# Nanobody design against a DUF6841 domain-containing protein

Target, a DUF6841 domain-containing protein from unclassified Alphaproteobacteria: MLLVLAACETNPSAPSLSPERVVEQFMWGYTEAWNRHDSATIARDFYRTGPSVEEQTASLERGFEGLRAQGYKQSAIHEVKACITGEDTAWAAMKFSRIKADGEPLPPKDRASSYTLKKFADGWRITSLGGAVADQPLACPAA

Starting nanobody, numbered sequentially along the chain: EVQLVESGGGVVQPGGSLRLSCVASRIDPGRFFMAWYRQTPGNQRDWLATIVNSTSRLYADSVKGRFTVSRDNAKNTVYLQMNSLRPEDTALYYCRDGNTGYWGQGTLVTVSS

The predicted pose of the binder on its target:
Amino acid sequence: MLLVLAACETNPSAPSLSPERVVEQFMWGYTEAWNRHDSATIARDFYRTGPSVEEQTASLERGFEGLRAQGYKQSAIHEVKACITGEDTAWAAMKFSRIKADGEPLPPKDRASSYTLKKFADGWRITSLGGAVADQPLACPAA
Amino acid sequence: EVQLVESGGGVVQPGGSLRLSCVASRIDPGRFFMAWYRQTPGNQRDWLATIVNSTSRLYADSVKGRFTVSRDNAKNTVYLQMNSLRPEDTALYYCRDGNTGYWGQGTLVTVSS
């Protein structure tokens, strides 16, 4: 009887996501937490950029306070791209607009960012943030 | 130049629903970036929702859970589904192209018993 463990995520008829799709879904989850200004969730579940979840949370909240002081409300995510760069490493980038509470873009209207990711025992995390060029196509880094 | 034409406004009772349409003369493929606003007399336009080419959708707190923005790329059309309408939703509703900043001429929604 029993069971039940075989009913879990090991269903053999369900297709596995590609590694790029897994990273892409991770990035979409990150954008949802970001748009809630949820510093604690970002620090715990999406980042490994500093020495502790507590310090990362505090840093994120200071950043969100600065953005809110400029009228920032949420980001409209135009495009996400994810690339596997090694066995446990990945790269991602986004094109987006920052939208103020009145619906107007917080300049510049067209923004892009890039992310380095590493897979840890408990899942993927963003380990560093960088820039990207908003008027260029998002492209995987050269090998 | 982008031309935007809103339609679907009308009179509805409180608690009712309406779907507004905004037809654009052209939309840059891959750069779909449209928003809905409303305006009451004597006030500035209030932002309601933004829709982009991806699955990303943004809503003002005042309408989140009641209004839904969607699109039909084949028709160059954006929709605003408005549910659980209240008298305070009475306004002239506009769409705006976020890429160019152009506005439509608006469609009137009246919520009254």

All structures and effects on binding described here were computed, not measured.

Round 1. G98E, in the nanobody's CDR3, was expected to reduce affinity sharply. The glycine had only grazed target K109. The glutamate hydrogen-bonded to that lysine through its backbone, but nanobody Y37 lost its hydrogen bond to target E104. A new negative charge may have been unwelcome near this acidic target loop. The starting design was kept.

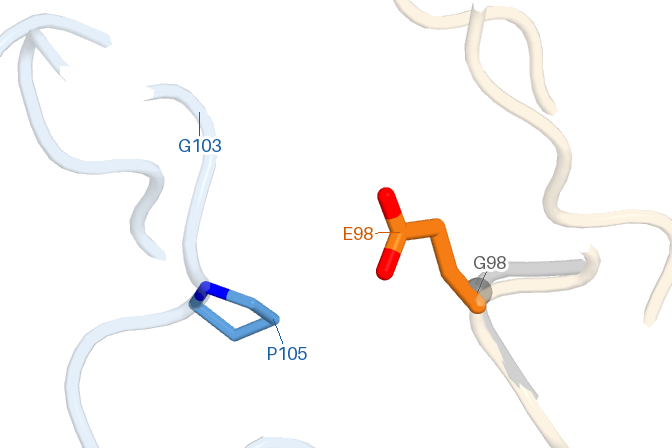
G98E near target G103 and P105, with the old side chain in gray, the new one in orange and target residues in blue. In every panel, a dashed line is a polar contact in that particular model; the text goes by what most predictions agree on, which may be fewer bonds.

Round 2. For L58D, in CDR2, a large loss of affinity was predicted, and the substitution was dropped. The leucine had rested against Q74, S75, A76 and I99 on the target's strands. With aspartate, the nanobody could not be placed reliably, plausibly because a short, charged side chain is costly to bury on a partly nonpolar patch.

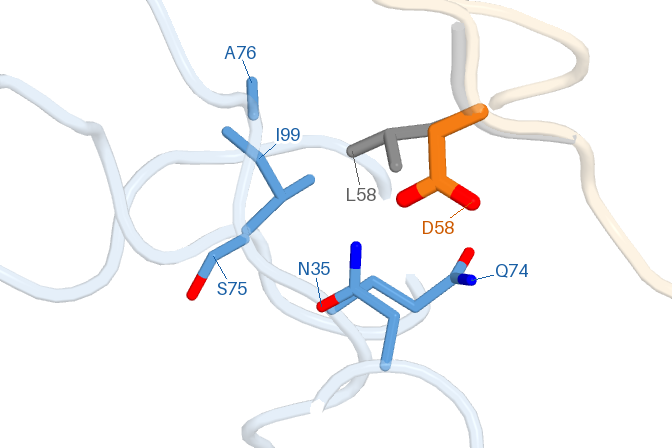
L58D laid onto the earlier design's pose, with target N35, Q74, S75, A76 and I99.

Round 3. R31V, in CDR1, was expected to reduce affinity greatly. The arginine had formed a salt bridge with target D110, despite lying close to the like charge of target K109. Valine can form no such bridge, and the variant had no dependable binding position. The starting design remained the best design so far.

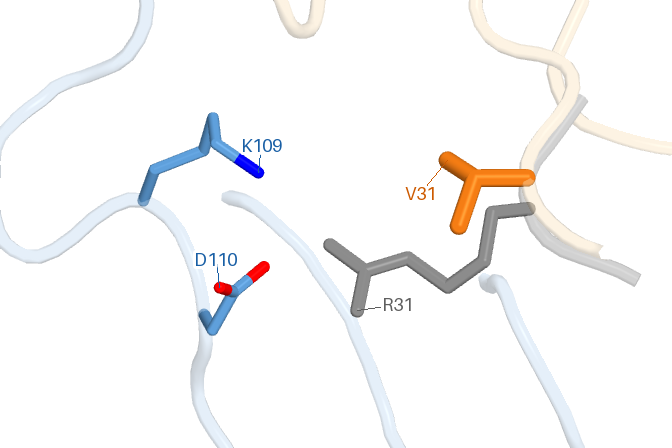
R31V beside target K109 and D110.

Round 4. R31K/G98V, in CDR1 and CDR3, was expected to enhance affinity, and both substitutions were carried forward. Nanobody K31 made no lasting contact, giving up the bridge to target D110 along with the close approach to target K109. That bridge was therefore dispensable here, which left the result of round 3 only partly explained. Nanobody V98 gained a nonpolar contact with target P105.

In CDR2, T55 took over from S54 in touching target W28 and hydrogen-bonding to the target's I77 backbone, while N53 bonded to the target's H78 backbone. Nanobody Y37 lost its bond to the backbone of target G103. Neither substitution could be credited alone.

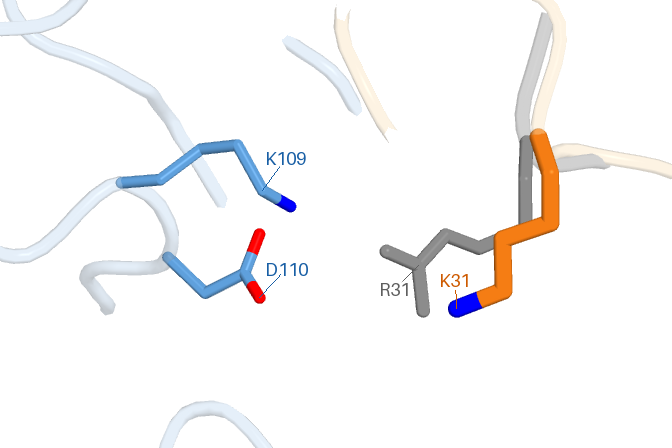
R31K beside target K109 and D110.

Round 5. L58W was predicted to cost a great deal of affinity and was discarded. In the best design so far, the leucine lay against target Q74, A76 and I99, whereas the tryptophan variant gave no trustworthy complex. Tryptophan is also hydrophobic, so its bulk was the likelier problem.

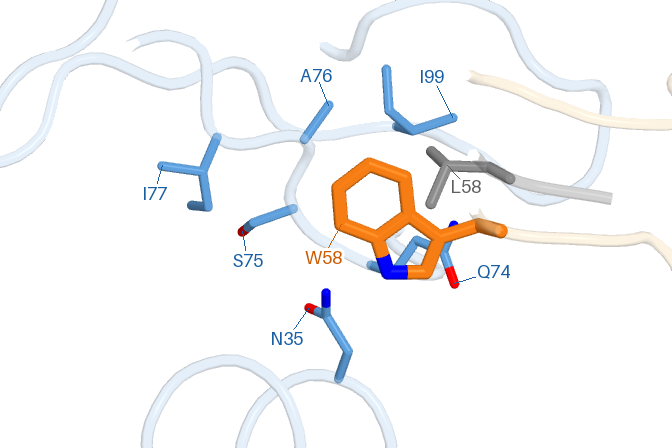
L58W among target N35, Q74, S75, A76, I77 and I99.

Round 6. With F33S, in CDR1, affinity was expected to fall steeply. The phenylalanine ring had covered target H78, S97, I99 and K109, spanning strand and loop residues. A small, polar serine offers little of that surface, which probably explains why no reliable binding position emerged. F33 was retained.

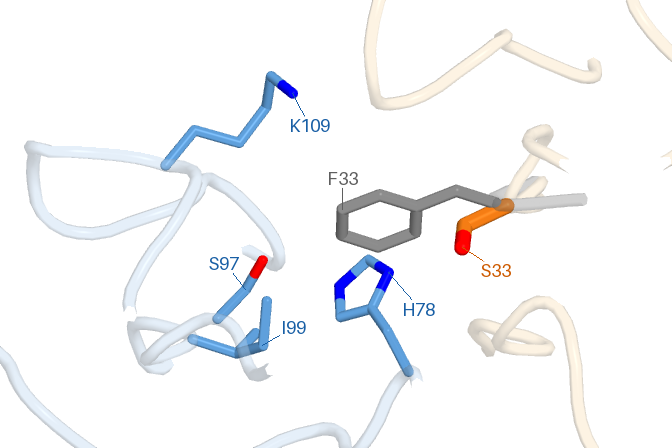
F33S laid onto the earlier design's pose, with target H78, S97, I99 and K109.

Round 7. S56G, in CDR2, was expected to reduce affinity substantially and was not kept. The serine had touched target A76 and hydrogen-bonded to the backbone of target I77. Glycine merely brushed I77, and nanobody T55 stopped packing against that residue too. Removing the hydroxyl and adding flexibility may have loosened the loop's hold on the strand.

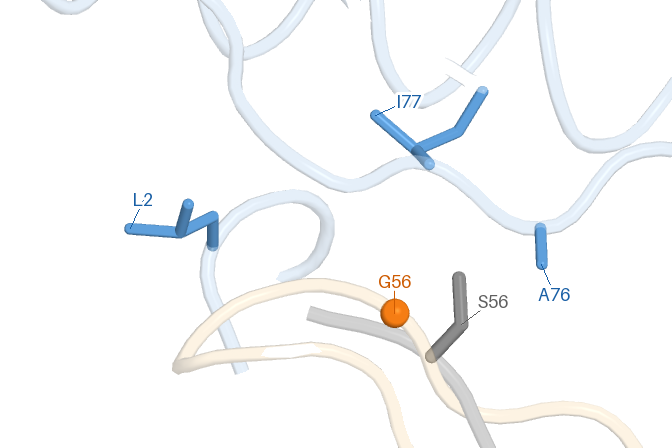
S56G with target L2, A76 and I77.

Round 8. T55I/V98A, in CDR2 and CDR3, lowered the predicted affinity. Nanobody I55 still lay against target W28 and I77 but lacked threonine's hydrogen bond to the I77 backbone. Nanobody A98 gave up valine's contact with target P105 and only skimmed target K109.

Elsewhere, nanobody F33 reached target P105 and nanobody Y37 bonded to the backbone of target D102, while nanobody L58 lost target I99. Either substitution could have caused the decline, and neither was kept.

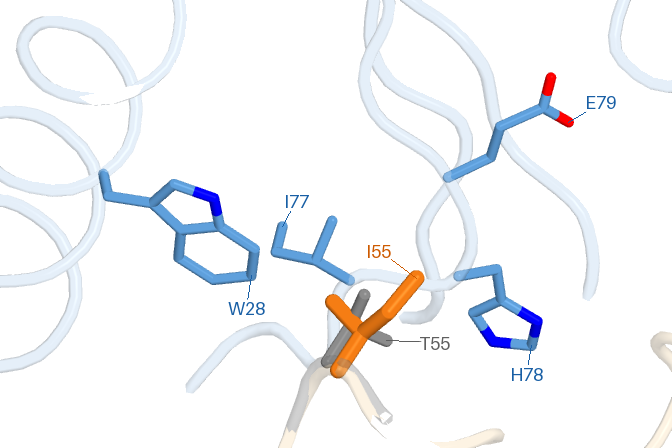
T55I with target W28, I77, H78 and E79.

Round 9. T55R was expected to enhance affinity, making this the best design so far. The arginine gave up threonine's contacts with target I77 but stayed against W28 on the target's helix, adding a hydrogen bond to target Q25 and a salt bridge with target E32. Its length and charge seemed to suit an aromatic residue with polar neighbors.

Nanobody N53 now bonded to the target's I77 backbone, nanobody S56 shifted its packing from target A76 to I77, and framework W47 gained contact with target K73.

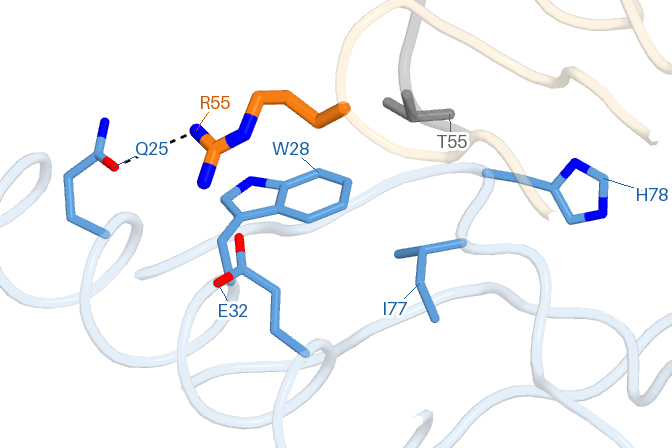
T55R with target Q25, W28, E32, I77 and H78.

Round 10. S56I was expected to reduce affinity, so the serine stayed. Isoleucine lay against target W28 and I77 but lost serine's hydrogen bond to the I77 backbone. Nanobody S54 replaced N53 in bonding to that backbone and also touched target W28, while nanobody L58 lost target S75. Together with round 7, this suggested that position 56 needed a small polar group more than extra nonpolar surface.

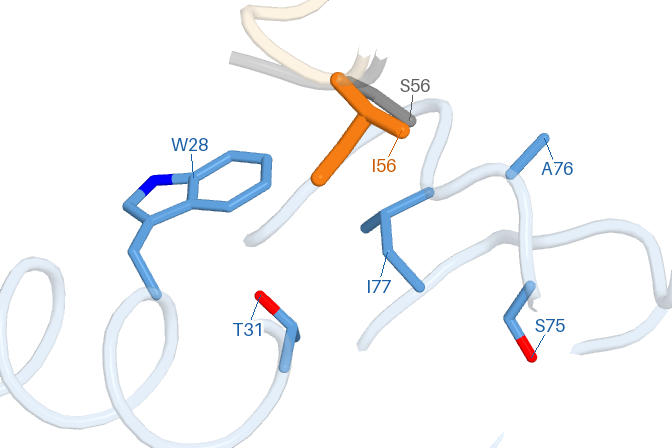
S56I with target W28, T31, S75, A76 and I77.

Round 11. For N53L/R55W, both in CDR2, the prediction was a severe drop in affinity. Nanobody L53 lost asparagine's hydrogen bond to the target's I77 backbone and scarcely reached target H78. Nanobody W55 spread across target W28, I77, H78, E79 and V80 and bonded to the H78 backbone, but arginine's links to target Q25 and E32 disappeared.

Nanobody S56 regained target A76, while nanobody F33, W47 and L58 lost target I99, K73 and S75, respectively. The broad tryptophan contact apparently did not offset these losses, although the substitutions' effects could not be separated. Both were dropped.

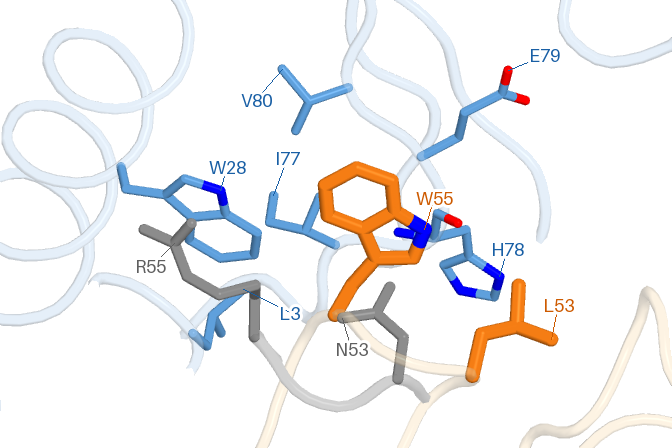
N53L/R55W with target L3, W28, I77, H78, E79 and V80, the old binder laid onto the new pose.

Round 12. N53R was expected to enhance affinity and joined the best design so far. The arginine lost asparagine's hydrogen bond to the target's I77 backbone and made only glancing contact with target H78 and E79. Nanobody S54 picked up that backbone bond and settled against target W28. The benefit may have come from this rearrangement or from positive charge near E79, though no salt bridge formed.

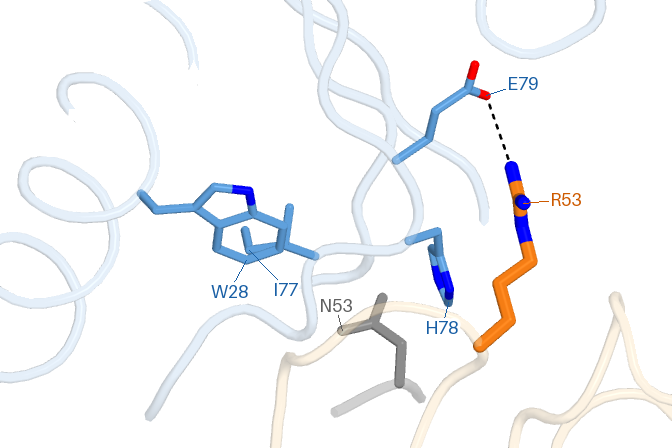
N53R with target W28, I77, H78 and E79.

Round 13. R55M brought a large predicted loss of affinity and was set aside. By this stage, the arginine's only steady contact was with target W28, and methionine held none. Since methionine is also long and flexible, the missing charge was a plausible cause: a cation can interact favorably with a tryptophan ring.

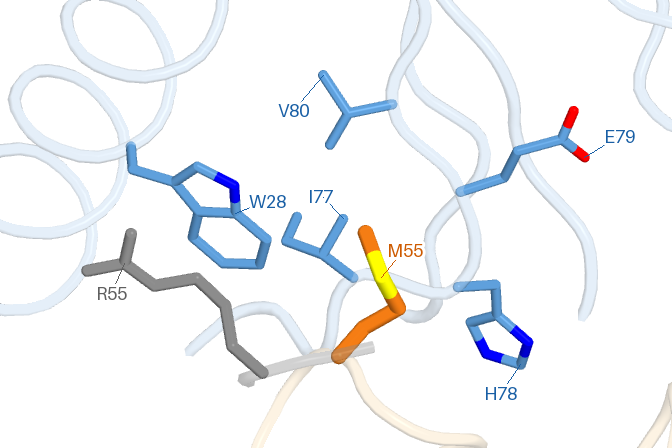
R55M with target W28, I77, H78, E79 and V80.

Round 14. R96V, in CDR3, was expected to reduce affinity. The arginine had formed a salt bridge with E104 in the target's loop. Without it, the nanobody adopted a different pose, with the valine against target L17. The bridge probably helped set the binding orientation, and R96 was retained.

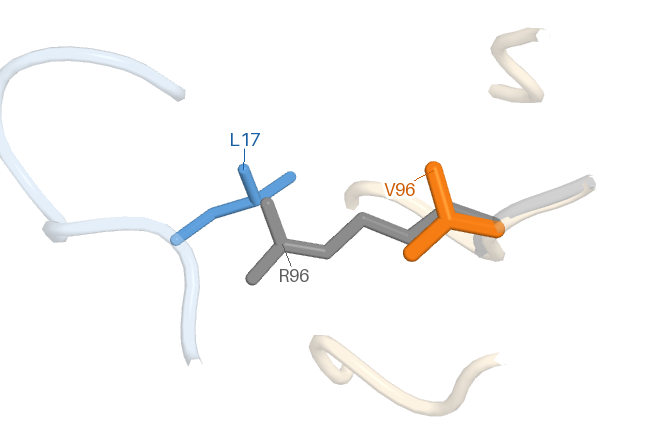
R96V with target L17, the old binder laid onto the new pose.

Round 15. Affinity was expected to decline with L58A, which was not adopted. Of leucine's target partners Q74, S75, A76 and I99, alanine reached only Q74. Nanobody W47 and T50 picked up target I99, and W47 also touched target A101, perhaps softening the loss. However, nanobody F33, Y37 and S56 lost their contacts with target I99, D102 and W28, respectively. Alanine seemed too small to fill the site, though it fared better than aspartate or tryptophan had in earlier designs.

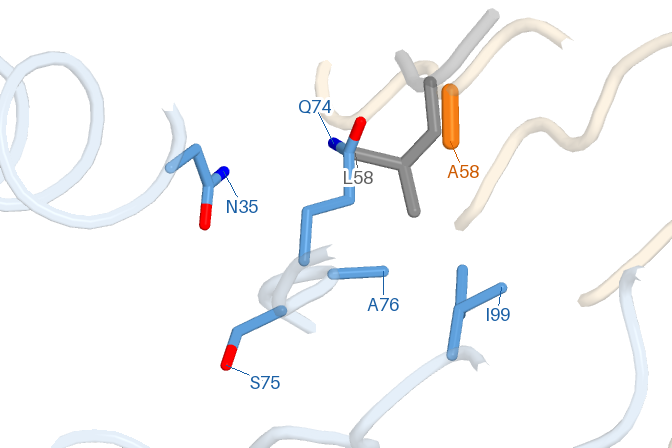
L58A among target N35, Q74, S75, A76 and I99.

Round 16. R53H/S54N, in CDR2, was expected to reduce affinity drastically. Nanobody H53 still brushed target H78 but no longer reached target E79. Nanobody N54 kept serine's contact with target W28 while losing both target H78 and the hydrogen bond to the target's I77 backbone. The lost bond, the reduced positive charge or both may have been responsible. The round 12 design stood.

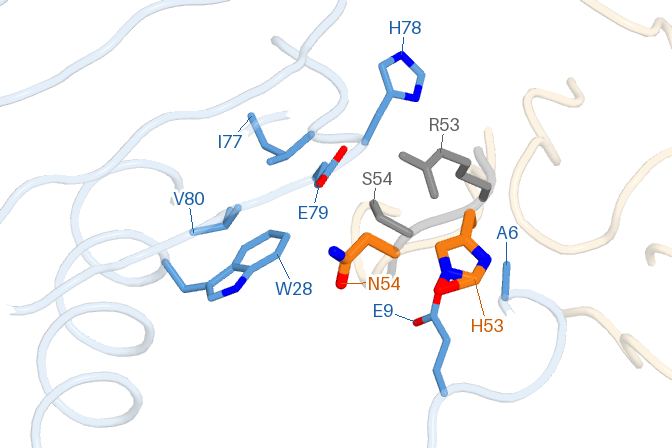
R53H/S54N with target A6, E9, W28, I77, H78, E79 and V80.

Round 17. R55K was expected to leave affinity essentially unchanged, and the arginine was kept. Lysine lay against target W28 just as arginine had. Set beside the methionine result, this supported the idea that positive charge mattered more here than arginine's particular shape.

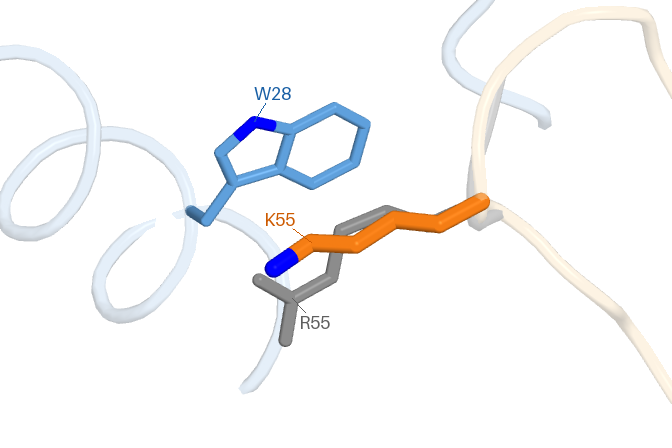
R55K beside target W28.

Round 18. R96K made no appreciable difference to predicted affinity, so the best design so far stayed as it was. Lysine preserved the salt bridge with target E104 that valine had lost, suggesting that either long, basic side chain could serve.

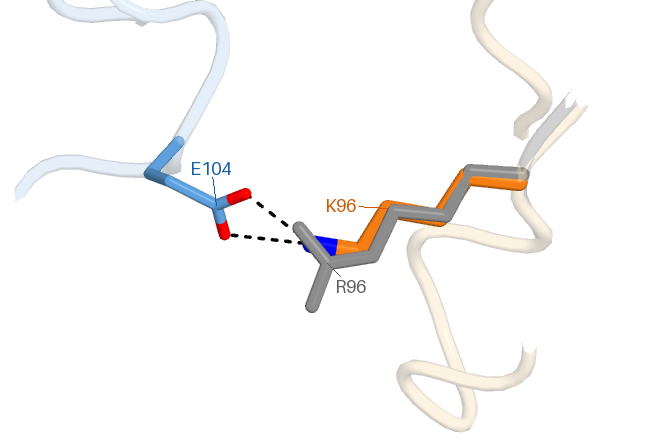
R96K beside target E104.

The best design overall came from round 12 and carried R31K/N53R/T55R/G98V. Its modelled interface was confident, and it was expected to have much higher affinity than the starting nanobody.

Final sequence: EVQLVESGGGVVQPGGSLRLSCVASRIDPGKFFMAWYRQTPGNQRDWLATIVRSRSRLYADSVKGRFTVSRDNAKNTVYLQMNSLRPEDTALYYCRDVNTGYWGQGTLVTVSS

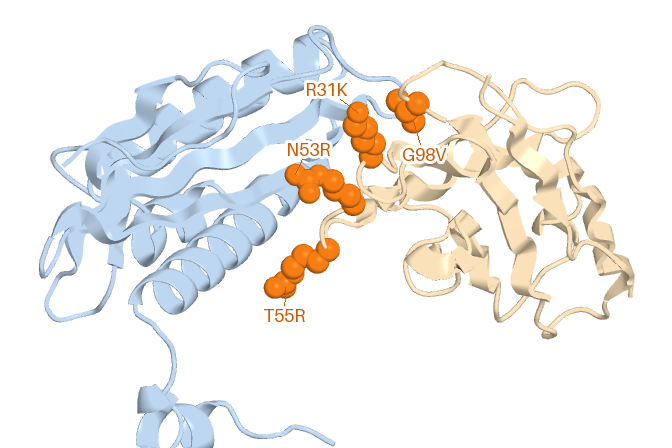
The final complex, with the target in pale blue, the nanobody in pale orange and side chains that differ from the start as orange spheres.

Against this target, the predictions favored nonpolar cover for the strands: aromatic nanobody F33 over target H78, S97, I99 and K109, and medium-sized nanobody L58 over target Q74, S75, A76 and I99. They also favored small hydroxyl side chains at nanobody positions 54 and 56, hydrogen-bonded to the target's I77 backbone, although position 54 was changed only in a pair.

Positive charge was preferred at three nanobody positions: arginine or lysine at 55 against target W28, either one at 96 opposite target E104, and arginine at 53 near target E79. Nanobody V98 against target P105 was favored together with K31. Untested supporting contacts came from nanobody Y37, W47 and N99 on the target's D102–K109 loop, nanobody V52 on target H78, and nanobody D61 paired with target K73.

On the nanobody, the predictions argued against serine at 33, glycine or isoleucine at 56, and a charged, bulky or very small residue at 58. They also disfavored nonpolar replacements for the basic residues at 31, 55 and 96, and glutamate at 98.